Designing a nanobody against a Psychrobacter thioredoxin family protein

The starting design is a nanobody of 119 residues that lays its three CDR loops and part of its framework against a thioredoxin family protein from Psychrobacter. All structures and binding effects here are computed estimates, untested by experiment.

Target: MHNGNNIKALRARIIEASPNLCSAESSDKWWLLGTSGCHLCEIAEQLMVRFQSVQPITYENVDIADFNEDLMMEFATTIPVILTPSKRLDYPFSVMDLQQLLAHN

Starting design: QVQLVESGGGLVQAGGTLKLSCAASGSISSLILMAWYRQAPGKQRELVASILSKDVTIYADSVKGRFTISKDNAENTLYLRMNSLKPEDTAVYYCKAQQVRGDTRVDYWGQGTQVTVSS

Predicted structure:
């Protein structure tokens, strides 16, 4: 069970690649990785907003178009992606998947 | 049922140009034509280019500046224009599409088209 260390390193790389991500110490926030004009990303954010209305999570949108090419290529065919401080969840996901994600964080 | 058919491959001299096409047919409602991959013999399939959204395209470093991905939504066709071809571009090229079906995302792949670049 070492996914948390891999995710911590990945989040550090993303902070370096995303100048608009202001809080490097926001260790509790979820990130919704996507980009503008991405249809599935819009669907995923609608689900996140709905989940946030009934559960006490905070999240930020992270635009992978701000990444360097190597990092962008890691996400090119998987966005939208949720990164928590310790877990990764790739679309598709449901409210139940989000509840499970929250319970294990 | 979705069918993806690649065309436009062939044998070309180094420095040459090819334009690949990937035409989608069948049950294509909400189908997203999204990417070109390639696979040389004995190597892993690699992403060449992708349209991430209407405004964002990406390219592998090895093809950046030489290849252009585009699509024609009216014709349900994805394109890859390949300029300044090199022998290392020799591979089978595959297009990839995705379709949301209920609450799942389903990947579709074409059969591939061979590109061979001679020196």
């Amino acid at each position: 069970m070492h996914n948390g260390n891999n995710i911590k390193a990945l989040r550090a790389r993303i902070i370096e690649a995303s100048p608009n991500l202001c809080s490097a110490e926001s260790s509790d926030k979820w990130w919704l990785l996507g980009t503008s004009g991405c249809h599935l990303c819009e669907i995923a954010e609608q689900l996140m907003v709905r989940f946030q209305s009934v559960q006490p999570i905070t999240y930020e949108n992270v635009d992978i178009a701000d990444f360097n090419e190597d990092l962008m290529m890691e996400f090119a065919t998987t966005i939208p992606v949720i990164l928590t401080p310790s877990k990764r969840l790739d679309y598709p996901f449901s409210v139940m998947d989000l509840q499970q994600l929250l319970a294990h964080n | 049922q979705v069918q993806l058919v690649e065309s436009g491959g062939g044998l070309v001299q180094a420095g040459g140009t090819l334009k690949l096409s990937c035409a989608a047919s069948g049950s294509i409602s909400s189908l997203i034509l999204m990417a070109w991959y390639r696979q040389a013999p004995g190597k892993q399939r690699e992403l060449v280019a992708s349209i991430l959204s209407k405004d964002v395209t990406i390219y592998a470093d090895s093809v950046k500046g030489r290849f252009t991905i585009s699509k024609d939504n009216a014709e349900n066709t994805l394109y890859l224009r390949m300029n300044s071809l090199k022998p290392e571009d020799t591979a089978v090229y595959y297009c990839k599409a995705q379709q949301v079906r209920g609450d799942t995302r389903v990947d579709y792949w074409g059969q591939g088209t061979q590109v061979t670049v001679s020196s």

Numbering is sequential along each chain, not by an antibody scheme. Binder M34, L47, L52 and I58 cover the target helix bearing M72, M73, A76 and T77, while binder S53 meets the target's S36–C38 loop. In CDR3, V100 and R105 lean on target L40, and R105 hydrogen-bonds to the backbone of target I79 and Y91. Framework K64 forms a salt bridge with target E69, and framework D61 sits near the like charges of target E69 and D70. Each design modifies the template, meaning the best design so far, and is compared with it.

1. Are I to F at position 32, K to N at position 54 and T to R at position 104 together likely to strengthen binding? I32 has no consistent contact, K54 grazes target G37, and T104 grazes target P92. Result: Yes, likely, and this becomes the template. The pose shifts. F32 nestles against target T35, G37, C38 and I79, N54 hydrogen-bonds to target T35 and S36, and R104 finds no lasting partner. Binder L33 now meets target A76 and T77, while M34 leaves T77. A closer fit to the target loop may explain the gain, but no single substitution can be credited.

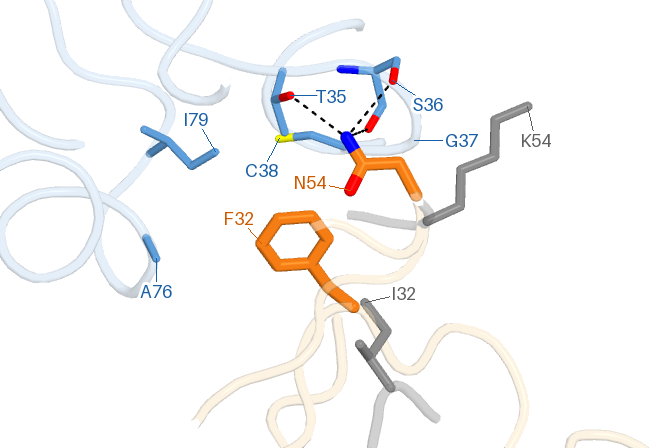
I to F at 32 and K to N at 54 near target T35–C38, with the old binder laid onto the new pose, old side chains gray, new ones orange and target residues blue. The close-ups each come from a single predicted structure, whose polar contacts are dashed; the description keeps to bonds found in a majority of the models.

2. Is R to S at position 105 an upgrade over the template? R105 rests on target L40 and T78 and hydrogen-bonds to the backbone of target I79 and Y91. Result: No, it is a large predicted downgrade, with no reliable binding pose. Serine is probably too short to reach those backbone groups.

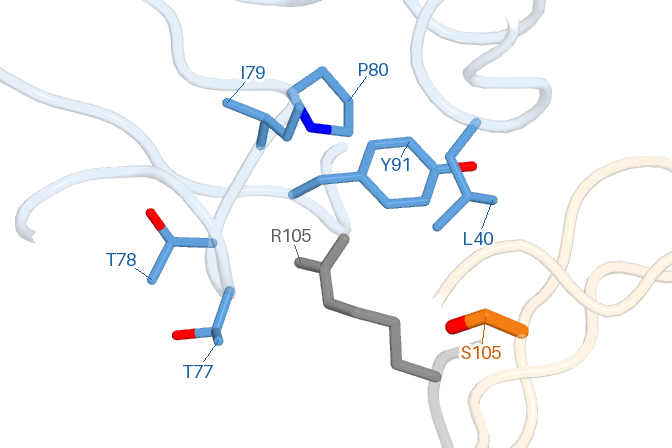
R to S at 105, with target L40, T78, I79 and Y91.

3. How does L to W at position 33 affect the bound state? L33, in CDR1, lies against target A76 and T77. Result: The bound state is predicted to be strongly destabilised, and the binder cannot be placed with confidence. Tryptophan's double ring may be too bulky so close to the helix.

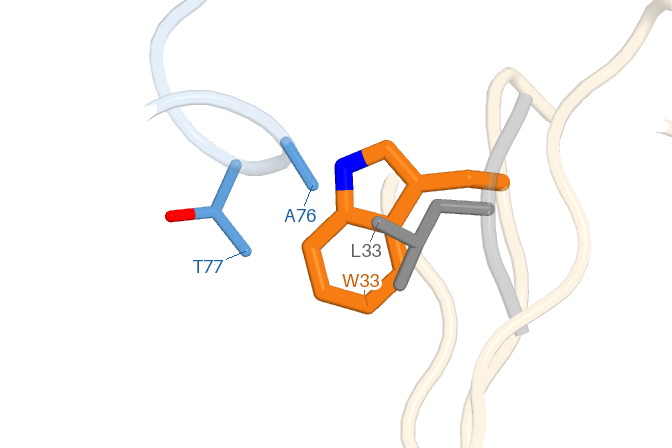
L to W at 33, with target A76 and T77.

4. How would you rate V to Y at position 106? V106, in CDR3, makes no regular contact with the target. Result: Highly beneficial, most likely, and this becomes the template. Y106 makes no regular contact either, so the contacts do not explain the gain. Tyrosine might support the shape of CDR3, but that is conjecture.

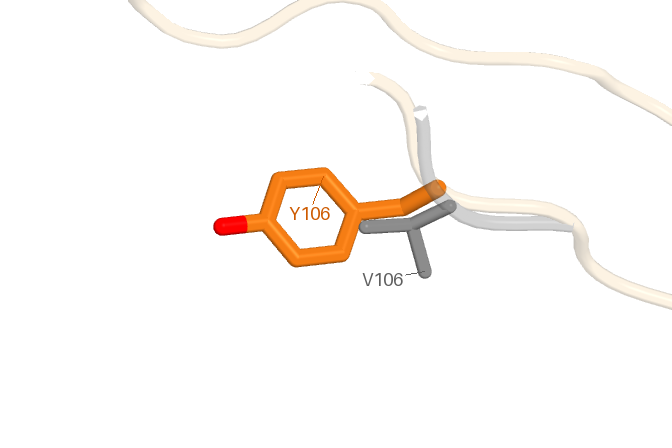
V to Y at 106, with no target residue close enough to draw.

5. Should D to E at position 103 be avoided? D103, in CDR3, hydrogen-bonds through its backbone to target Y91. Result: Not necessarily; it is predicted to be neutral, and the template stays. E103 keeps that bond and reaches target I43. Retaining both the bond and the negative charge may be why little changes.

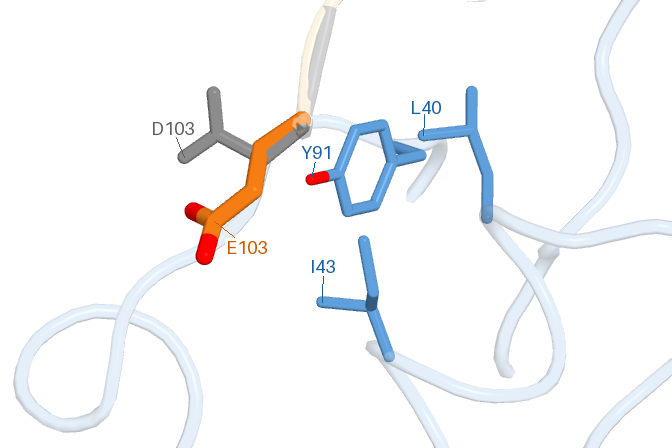
D to E at 103, with target L40, I43 and Y91.

6. Are F to I at position 32, L to F at position 52 and D to E at position 103 likely to strengthen binding? F32 sits against target T35, G37, C38 and I79, L52 brushes target T35 and A76, and D103 bonds to target Y91. Result: No, they probably weaken it greatly, and no dependable pose emerges. E103 alone is tolerated, so suspicion falls on losing the ring at 32, adding one at 52, or both.

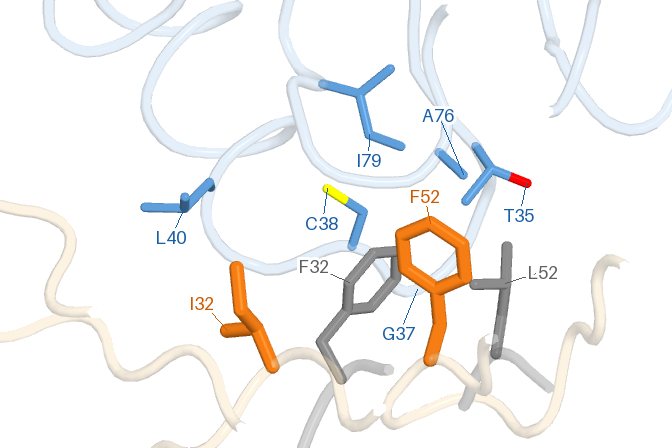
F to I at 32 and L to F at 52, with target T35, G37, C38, A76 and I79.

7. Are L to W at position 33, I to R at position 58 and R to Y at position 105 an upgrade? L33 touches target A76 and T77, and I58 touches target M72 and M73. R105 rests on target L40 and bonds to the backbone of target T78, I79 and Y91. Result: No, they are a large predicted downgrade, leaving the pose uncertain. W33 already does this alone in design 3, so the effects of the other two cannot be separated.

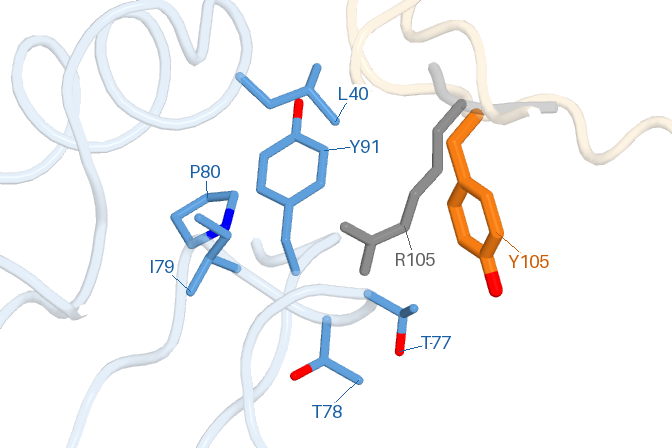
R to Y at 105, laid onto the earlier design's pose, with target L40, T78, I79 and Y91.

8. How does F to Y at position 32 affect the bound state? F32 fits against target T35, G37, C38 and I79. Result: It is predicted to be strongly destabilised. Y32 keeps none of these contacts, and binder S53 and N54 lose hydrogen bonds to the target loop's backbone, although binder M34 and Y37 pick up target T77. The site seems unable to accommodate the added hydroxyl.

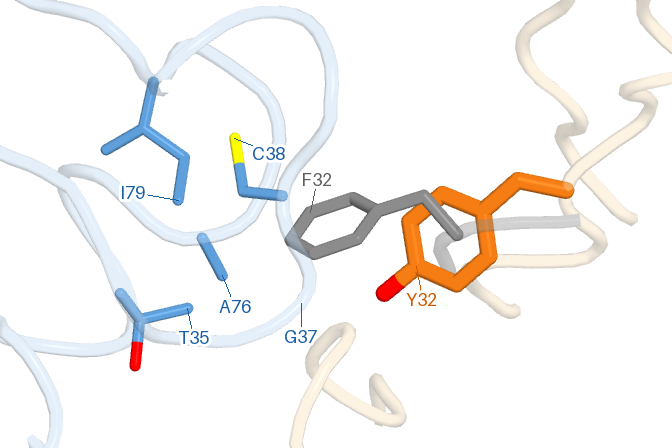
F to Y at 32, with target T35, G37, C38 and I79.

9. How would you rate R to V at position 104? R104 only skims target L40. Result: Harmful, most likely. V104 skims L40 too, so the contacts offer no explanation. Arginine's charge or its effect on the loop's shape may matter.

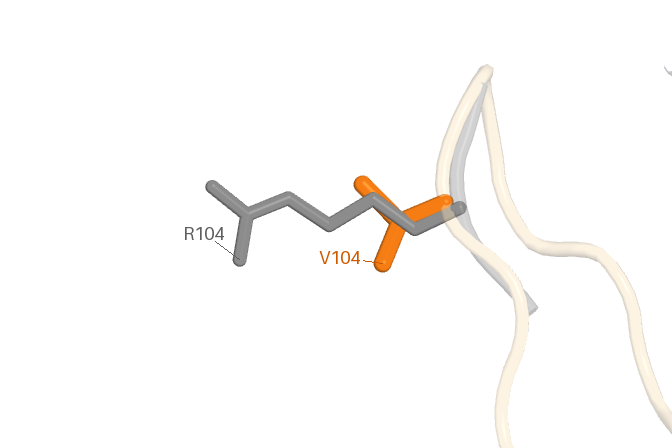
R to V at 104, with no target residue close enough to draw.

10. Should I to T at position 58 be avoided? I58, in CDR2, lies on target M72 and M73. Result: Yes, predicted binding drops. T58 still touches both, and binder D103 gains target I43, but binder L33 loses target A76. Smaller, more polar threonine probably covers the oily methionines less well.

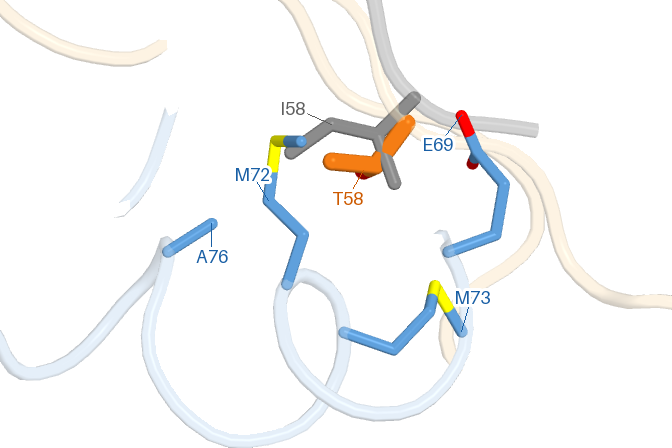
I to T at 58, with target E69, M72, M73 and A76.

11. Is R to V at position 105 likely to strengthen binding? R105 contacts target L40 and the backbone of target T78, I79 and Y91. Result: No, it probably weakens it greatly, and no trustworthy pose is found. Like serine, valine is short, and its side chain offers no hydrogen bonds. Arginine's reach and multiple donors appear hard to replace.

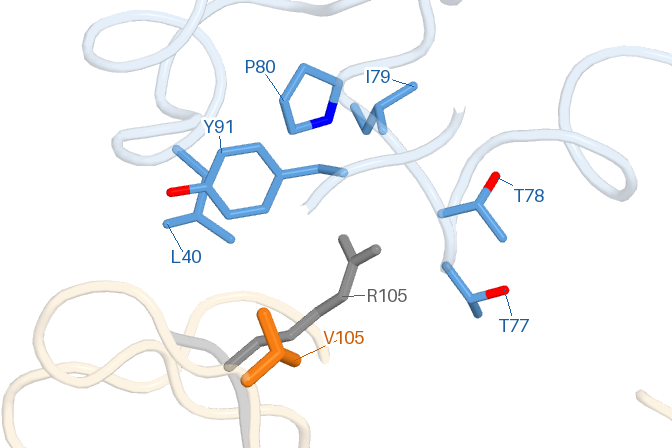
R to V at 105, laid onto the earlier design's pose, with target L40, T78, I79 and Y91.

12. Is D to Q at position 103 an upgrade? D103 bonds to target Y91 through its backbone. Result: No, it is a large predicted downgrade. Q103 keeps the bond and touches target I43, just as glutamate does. However, binder F32 loses target T35, G37 and C38, while binder M34 and Y37 gain target T77. The contrast with similarly sized glutamate suggests that negative charge matters, though no salt bridge to the target is seen.

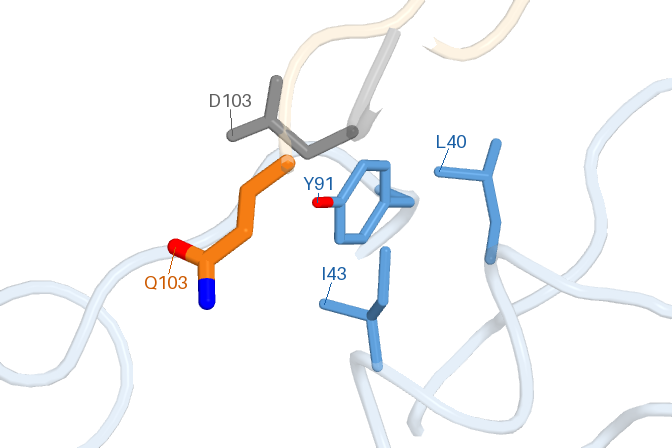
D to Q at 103, with target L40, I43 and Y91.

13. How does N to R at position 54 affect the bound state? N54, in CDR2, hydrogen-bonds to target T35 and S36. Result: It is predicted to be strongly destabilised. R54 gains a salt bridge with target E42 and a backbone bond with target G37, but the pose shifts and binder F32 loses target T35, G37 and C38. The new bonds apparently cannot repay the loss of compact asparagine's fit.

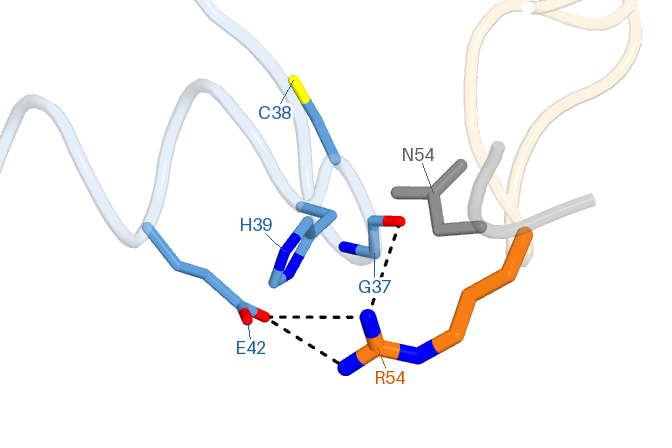
N to R at 54, with the old binder laid onto the new pose, near target G37, C38, H39 and E42.

14. How would you rate D to G at position 103? D103 makes its backbone bond to target Y91. Result: Very harmful, most likely. G103 keeps that bond, but binder R105 loses its bond to the backbone of target T78. Glycine may loosen the loop, and like glutamine it removes the negative charge.

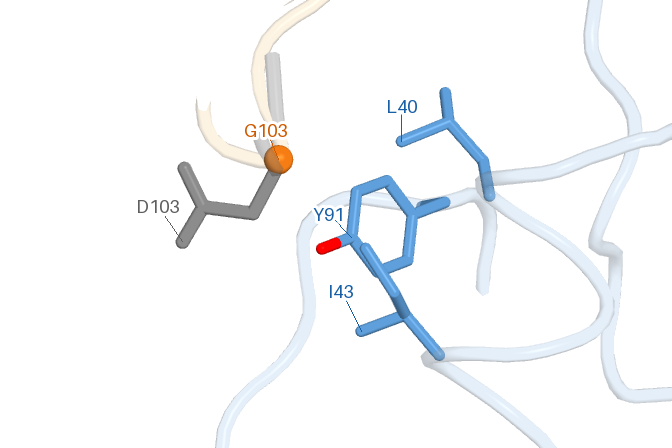
D to G at 103, with target L40, I43 and Y91.

15. Should V to Q at position 100 be avoided? V100, in CDR3, leans on target H39 and L40. Result: No, it boosts predicted binding, and this becomes the template. Q100 stays against L40 and hydrogen-bonds to the backbone of both residues, while the backbone of binder G102 gains a bond to target H39. Glutamine's amide probably satisfies backbone groups that valine can only cover.

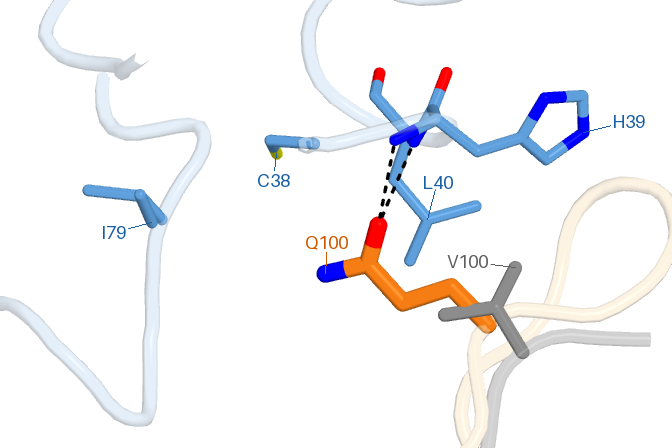
V to Q at 100, with target C38, H39, L40 and I79.

16. Are L to I at position 52, T to S at position 57 and R to S at position 104 likely to strengthen binding? All three make only glancing contacts: L52 with target T35 and A76, T57 with target E69 and M72, and R104 with target L40. Result: No, they probably weaken it greatly, and the binder has no convincing placement. Such light contacts do not explain the loss. Replacing R104 also hurts in design 9, but the cause here is not isolated.

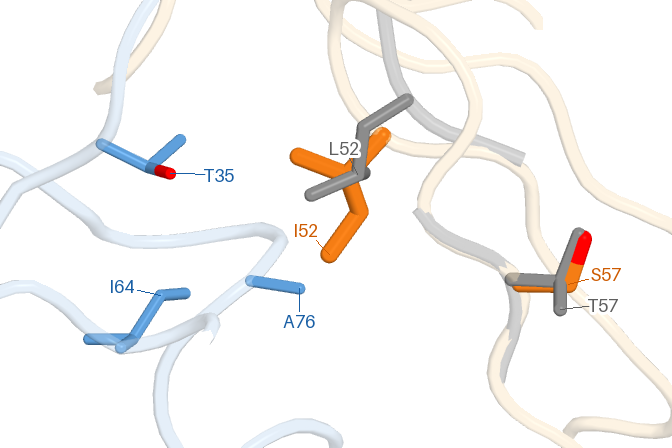
L to I at 52 and T to S at 57, laid onto the earlier design's pose, with target T35, I64 and A76.

17. Are L to Q at position 52, I to V at position 58 and R to L at position 104 an upgrade? L52 brushes target T35 and A76, I58 covers target M72 and M73, and R104 skims target L40. Result: No, they are a large predicted downgrade. Q52 and L104 remain marginal, and V58 touches both methionines plus target E69. Binder L33 loses target A76, and binder S53 and N54 lose bonds to target G37 and T35, respectively. CDR2 may sit less well, though no one substitution can be blamed.

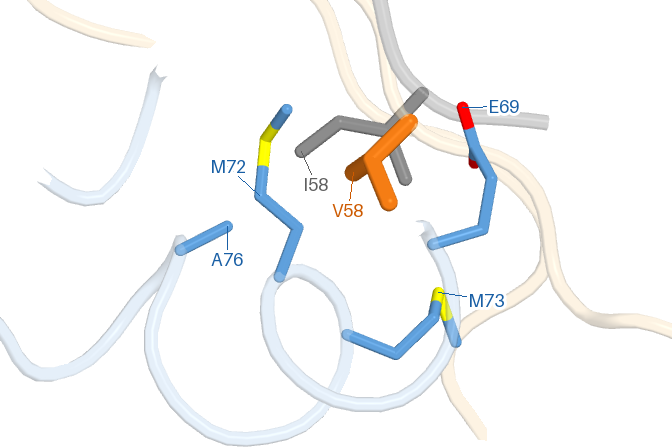
I to V at 58, with target E69, M72, M73 and A76.

18. How do F to K at position 32, L to D at position 33 and S to P at position 53 affect the bound state? F32 contacts target T35, G37, C38 and I79, L33 contacts target A76 and T77, and S53 bonds to the backbone of target G37. Result: It is predicted to be strongly destabilised, with no credible pose. Two charges replace nonpolar contacts, and proline cannot donate a hydrogen bond. Any of these could be responsible.

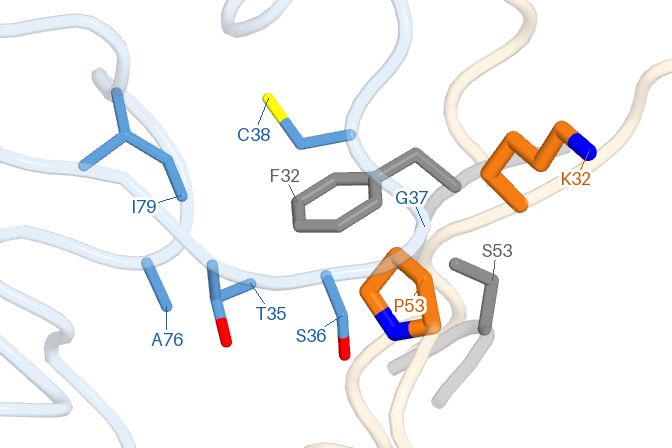
F to K at 32 and S to P at 53, laid onto the earlier design's pose, with target T35–C38, A76 and I79.

19. How would you rate Y to I at position 59? Y59, in CDR2, hydrogen-bonds through its backbone to target E69. Result: Neutral, most likely, and the template stays. I59 keeps the bond, presumably because it does not involve the side chain.

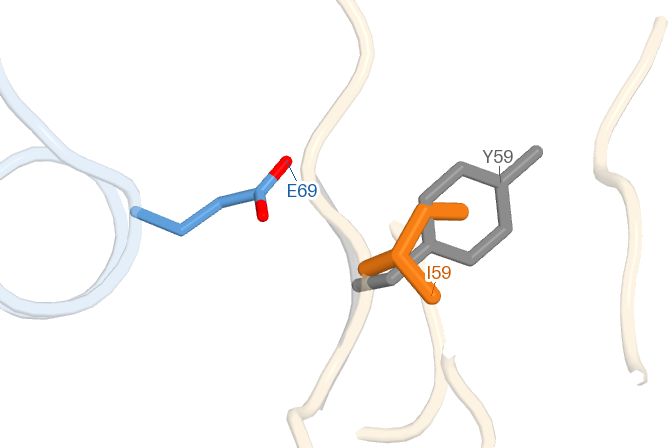
Y to I at 59, with target E69.

The best design overall is design 15, which carries F32, N54 and R104 from design 1, Y106 from design 4, and its own Q100. Its modelled interface is confident, and it is predicted to bind far better than the start.

Final design: QVQLVESGGGLVQAGGTLKLSCAASGSISSLFLMAWYRQAPGKQRELVASILSNDVTIYADSVKGRFTISKDNAENTLYLRMNSLKPEDTAVYYCKAQQQRGDRRYDYWGQGTQVTVSS

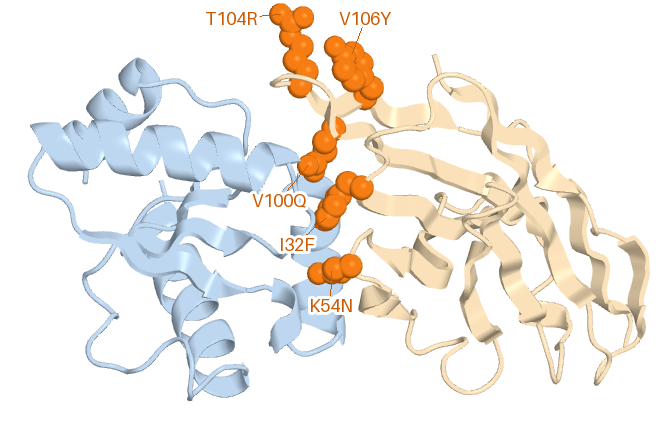
The whole final complex, with the target pale blue, the binder pale orange and side chains that differ from the start as orange spheres.

For this target, the predictions favor a binder that pairs close nonpolar fit with hydrogen bonds to the target's backbone. At the target's T35–C38 loop, they favor phenylalanine at binder position 32, with small polar S53 and N54 alongside. The target helix from M72 to T77 suits medium-sized nonpolar side chains, as in binder L33 and I58. In CDR3, they favor glutamine at 100 for the backbone of target H39 and L40, and arginine at 105 for that of target T78, I79 and Y91. An acidic residue at 103, arginine at 104 and tyrosine at 106 are also preferred, for reasons the contacts leave unclear, while position 59 tolerates isoleucine.

The predictions argue against a ring hydroxyl at 32, tryptophan's bulk at 33, arginine at 54, threonine at 58, an uncharged residue at 103 and a short side chain at 105.